The target was a heavy-metal cation transporting ATPase from Bacillaceae, possibly a single domain of it.

Target sequence: MKEMTIFIKEATSEQPVQTLETILMKMDGIERALVDIEDGEVKITYNENQLSQEQIFLRIKQSGMHPSDGGQ

Starting nanobody: QVQLVESGGGLVQAGGSLRLSCAASGSISSLDVLGWYRQAPGKQRELVAVILRGVYTDYADSVEGRSTISSDNAKNTVYLQLSSLKPEDTAVYYCNAEKFAGNTFVIEEEYWGQGTQVTVSS

All structures and binding effects described here were computed, and would need experiments to confirm them.

The first candidate was D58L/F105Y. The binder's Asp58, in CDR2, touched target Gln62 and formed a salt bridge with Arg59, while its Phe105, in CDR3, lay against target Phe57 and Asp69. Once these changes were made, the predicted interaction was undermined, and the starting design remained the parent sequence. No reliable pose emerged, but leucine could not have kept the salt bridge.

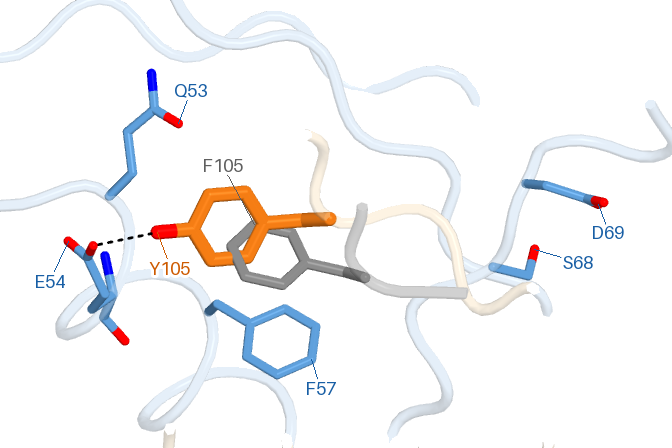
F105Y near target Phe57 and Asp69, with the old side chain gray, the new one orange and target residues blue. The close-ups each come from a single predicted structure, whose polar contacts are dashed; the text follows the consensus of the predictions, so the two can differ.

L52E/F100Y changed the binder's Leu52, which contacted target Glu54 and Leu58, and its Phe100, which rested on target Phe57. Predicted binding deteriorated sharply. The complex could not be modelled with confidence, though a carboxylate beside target Glu54 may have been repelled.

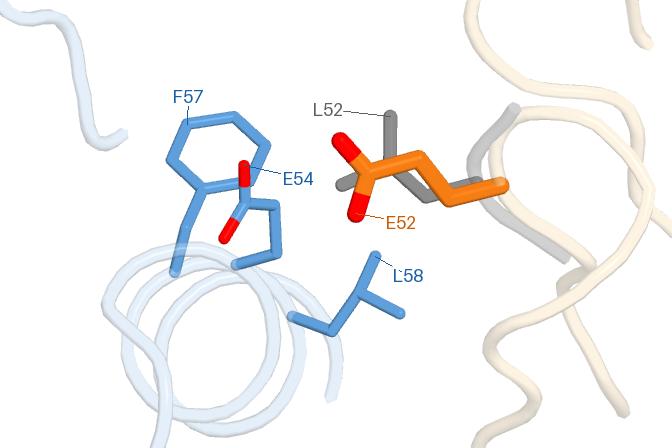
L52E laid onto the parent's pose, with target Glu54, Phe57 and Leu58.

Y56S/F105I replaced two binder rings: Tyr56, against target Ser52, Glu54 and Gln55, and Phe105, against target Phe57 and Asp69. The pair gave a compromised predicted affinity. Its placement was uncertain, and losing either aromatic surface could have been responsible.

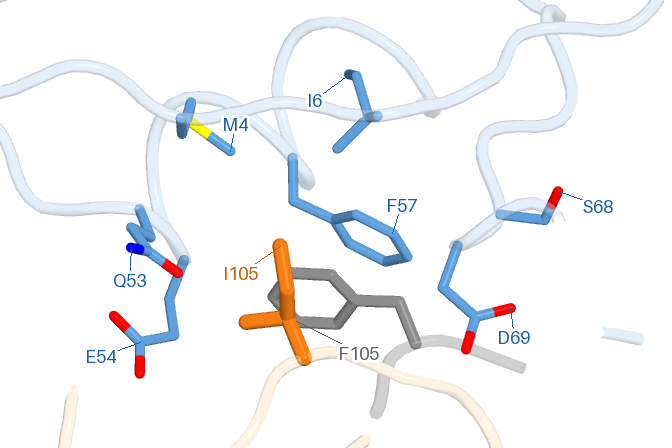
F105I among target Met4, Ile6, Phe57 and Asp69.

F100L/V106I altered CDR3, where Phe100 met target Phe57 and Val106 only grazed target Ser68, Asp69 and Gly70. With both in place, the modelled interaction was greatly strengthened, and this became the parent sequence. Leu100 kept the Phe57 contact, and Ile106 settled against Ser68 and Asp69. Binder Val33 and Leu52 also reached Phe57, although Phe105 lost a backbone hydrogen bond to target Asp69. A smaller residue at 100 may have let the target helix approach while isoleucine filled space beside the loop, but neither change was tested alone.

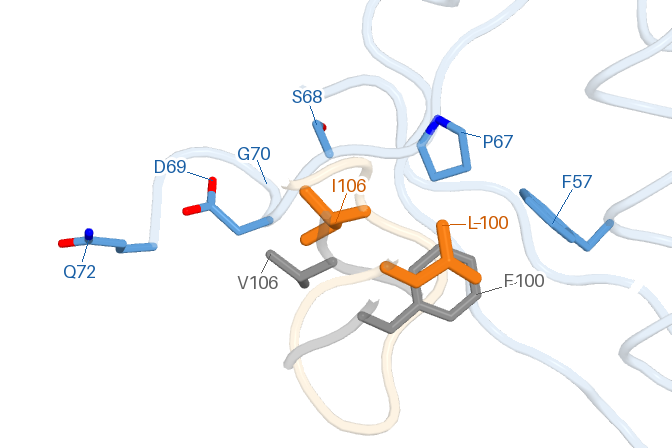
F100L and V106I with target Phe57, Ser68 and Asp69.

T57M/L100Y changed the binder's Thr57, which brushed target Leu58, and its Leu100, on target Phe57. Computed binding deteriorated. Met57 stayed marginal and Tyr100 still met Phe57, but binder Val33 and Leu52 lost their hold on that ring. This fitted the idea that an aromatic residue at 100 crowded its neighbours out.

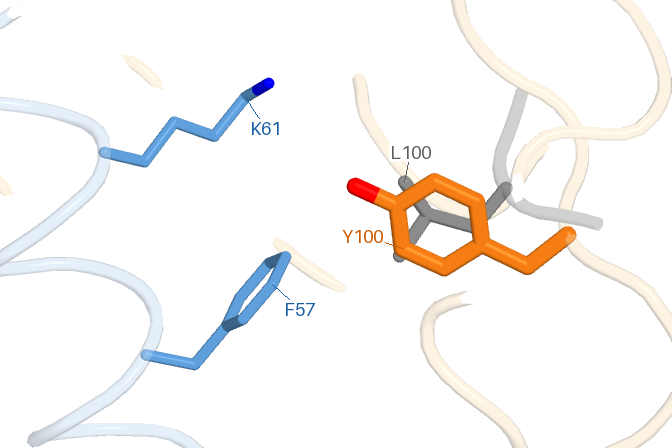
L100Y beside target Phe57 and Lys61.

L100Q/I106A changed the binder residues lying on target Phe57 and on target Ser68 and Asp69, respectively. Introduced together, they lowered the expected affinity. Gln100 hardly reached Phe57, and Ala106 retained only Asp69, suggesting that nonpolar bulk mattered at one or both sites.

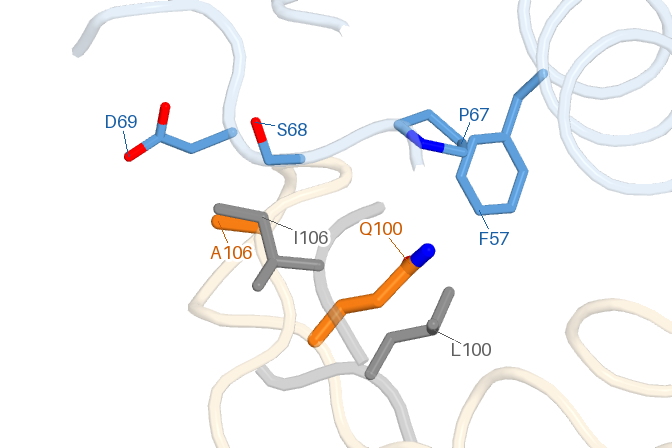
L100Q and I106A with target Phe57, Ser68 and Asp69.

F105Y was then made alone. In this parent, binder Phe105 sat among target Met4, Gln53, Glu54, Phe57 and Pro67. Once the hydroxyl was added, the predicted interaction was essentially preserved, and the parent sequence was kept. Tyr105 contacted target Met4, Ile6, Phe57 and Pro67, so either ring seemed to suit this largely nonpolar patch. That pointed to D58L as the liability in the first candidate, although the parent had differed.

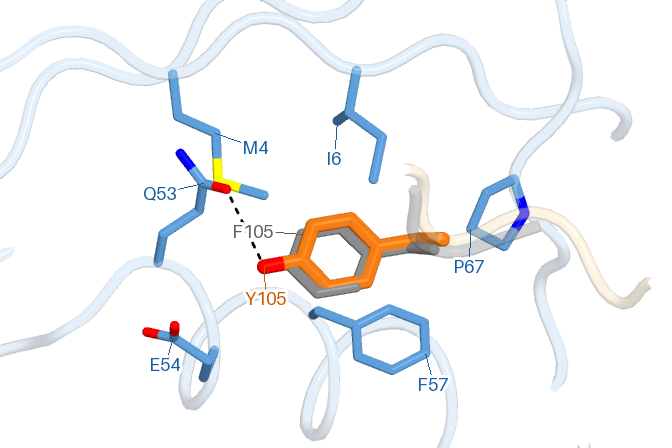
F105Y among target Met4, Ile6, Phe57 and Pro67.

I107V shortened a CDR3 residue that only skimmed target Lys61. Predicted binding improved, and the change joined F100L/V106I in the parent sequence. Val107 made no consistent contact with the target, so the contacts did not explain the gain.

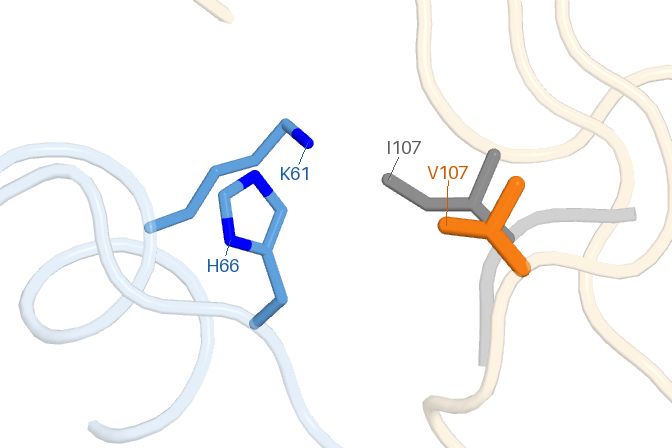
I107V near target Lys61 and His66.

D58Q removed the charge of binder Asp58, which now leaned on target Leu58 and still paired with Arg59. It gave a severely compromised computed affinity. Gln58 kept the Leu58 contact and hydrogen-bonded to target Gln62, and binder Tyr37 gained a hydrogen bond to target Lys61. These neutral bonds apparently could not replace the salt bridge.

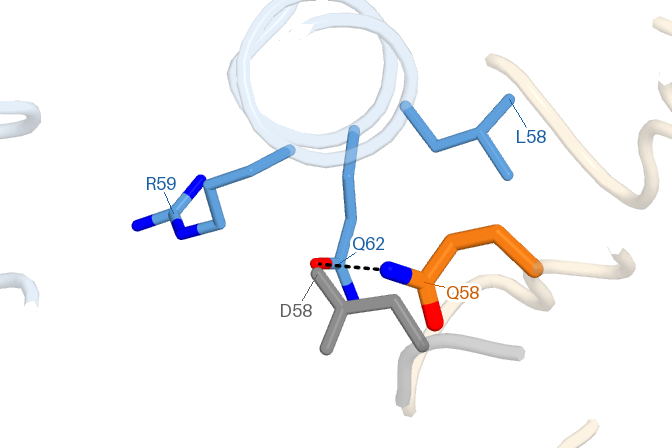
D58Q with target Leu58, Arg59 and Gln62.

Y56K put a positive charge where binder Tyr56 rested against target Glu54. Once it was made, the modelled interaction was badly undermined. Lys56 touched target Glu54 and Leu58 without forming a salt bridge, and binder Asp58 lost its own bridge to target Arg59. The tyrosine ring may have helped to position CDR2 along the helix.

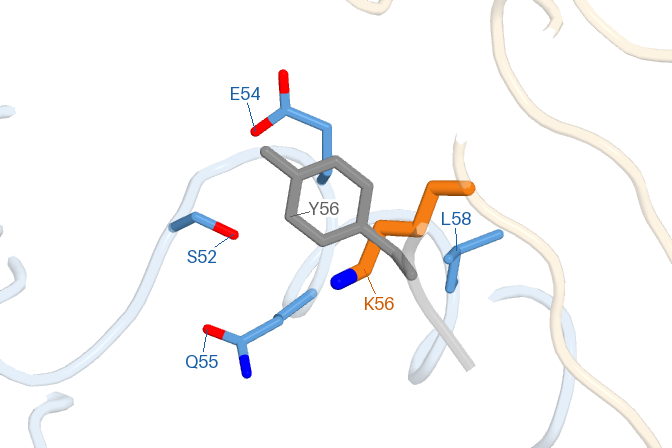
Y56K with target Ser52, Glu54, Gln55 and Leu58.

L52W/E98L enlarged binder Leu52, nestled among target Glu54, Phe57 and Leu58, and replaced binder Glu98, the salt-bridge partner of target Lys61. Expected binding deteriorated steeply, and no dependable pose was found. Crowding by tryptophan and loss of the charge pair were both plausible causes.

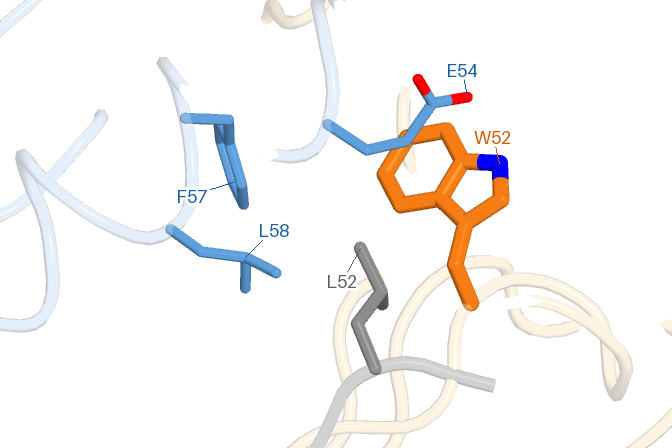
L52W beside target Glu54, Phe57 and Leu58.

V50I/I106V enlarged binder Val50, against target Leu58 and Lys61, and trimmed binder Ile106, against target Ser68 and Asp69. The combination gave a much lower predicted affinity. Both residues kept their partners, but binder Val33 and Leu47 lost target Lys61, and binder Phe105 lost target Pro67. Small differences in volume may have shifted how the whole binder sat.

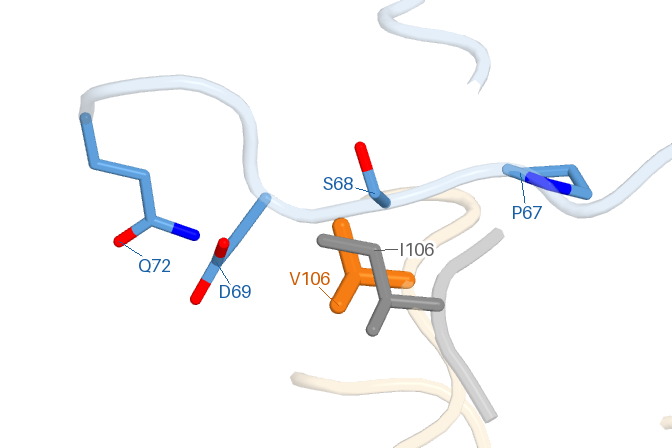
I106V near target Pro67, Ser68 and Asp69.

F105S/I106V shrank binder Phe105, surrounded by target Met4, Ile6, Gln53, Glu54, Phe57 and Pro67, along with its neighbour on target Ser68 and Asp69. With these changes made, the computed interaction was greatly weakened. The pose was unresolved. Serine was probably too small and polar for the ring's site, though I106V, shared with the previous candidate, may have contributed.

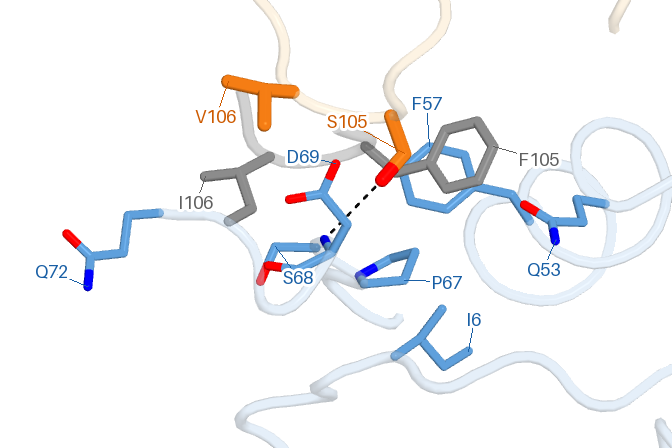
F105S and I106V with target Ile6, Phe57, Pro67 and Asp69.

Y56N/D58N placed amides at binder Tyr56, on target Glu54, and binder Asp58, on target Leu58 and Arg59. Modelled binding deteriorated markedly. Asn56 made only glancing contact, while Asn58 hydrogen-bonded to target Gln62 and the backbone of Leu58, and binder Leu100 left target Phe57. As with D58Q, hydrogen bonds seemed a poor trade for the salt bridge, but the missing ring could also have mattered.

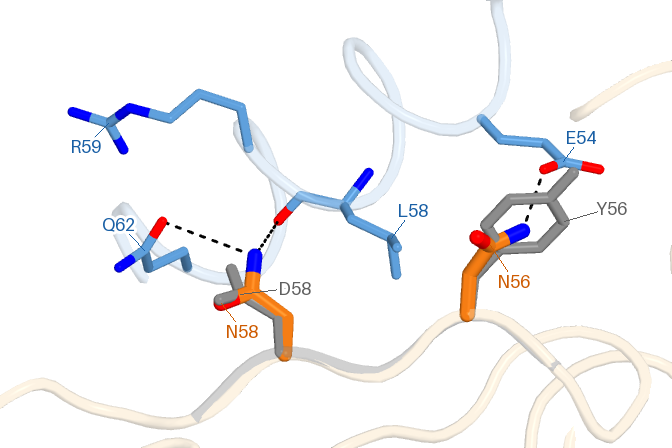
Y56N and D58N with target Glu54, Leu58, Arg59 and Gln62, the old binder laid onto the new pose.

F105H changed only the binder ring lying among target Met4, Ile6, Phe57, Pro67 and their neighbours. Histidine gave a heavily compromised predicted affinity, with no trustworthy pose. Since tyrosine had been tolerated, the site probably needed a larger, more hydrophobic ring than imidazole.

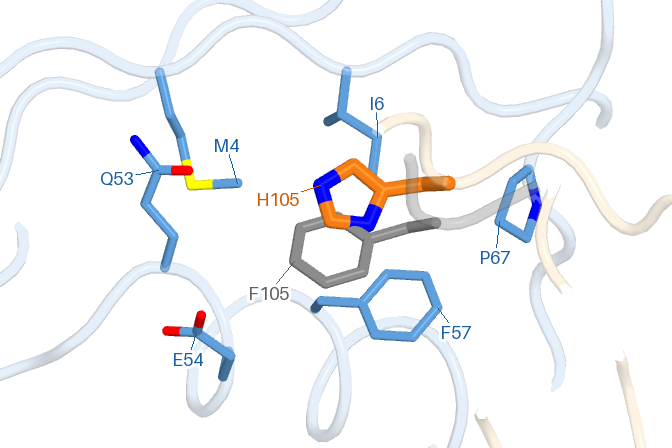
F105H among target Met4, Ile6, Phe57 and Pro67.

Y56P replaced the binder's tyrosine on target Glu54 with proline. Once this was made, the predicted interaction was strongly undermined. Pro56 had no lasting target contact, and binder Val50 and Asp58 came away from target Leu58, which binder Tyr59 now touched. Proline may have distorted CDR2 as well as removing the aromatic surface.

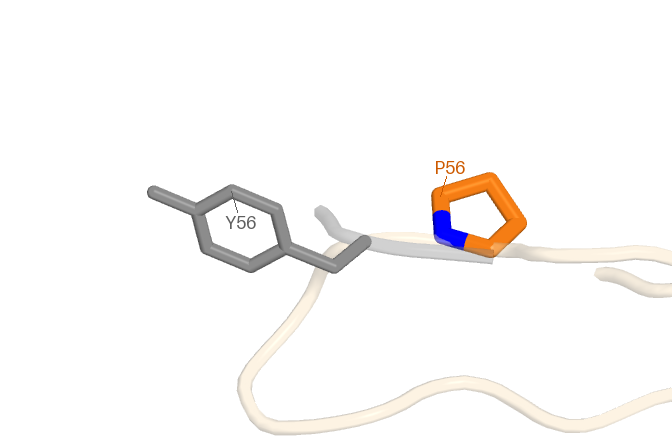
Y56P with the old binder laid onto the new pose and no target residue close enough to draw.

The best design carried F100L/V106I/I107V. It had a confidently modelled interface and was predicted to bind far better than the start.

Final sequence: QVQLVESGGGLVQAGGSLRLSCAASGSISSLDVLGWYRQAPGKQRELVAVILRGVYTDYADSVEGRSTISSDNAKNTVYLQLSSLKPEDTAVYYCNAEKLAGNTFIVEEEYWGQGTQVTVSS

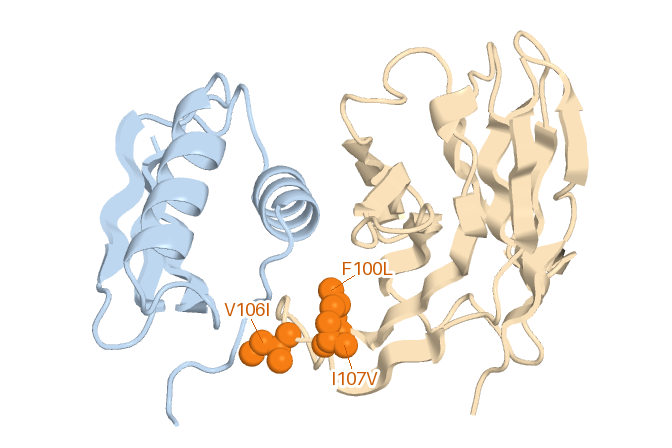
The final complex, with the target pale blue, the binder pale orange and side chains that differ from the start as orange spheres.

The predictions favored a binder that covered the target helix at Phe57, Leu58 and Lys61 with compact aliphatic side chains, here Val33, Leu47, Val50, Leu52 and Leu100. Two binder acids accompanied them, Asp58 pairing with target Arg59 and Glu98 with target Lys61, although Glu98 was never changed alone. They also favored tyrosine at 56 against target Glu54, phenylalanine or tyrosine at 105 among target Met4, Ile6, Phe57 and Pro67, isoleucine at 106 along target Ser68 and Asp69, and valine over isoleucine at 107.

The changes to avoid, by these predictions, were neutralizing Asp58, replacing the ring at 56 and putting a smaller or nonaromatic residue at 105. On the weaker evidence of paired changes, so were aromatic or polar residues at 100, shorter ones at 106, added bulk at 50 or 52, and an acid at 52.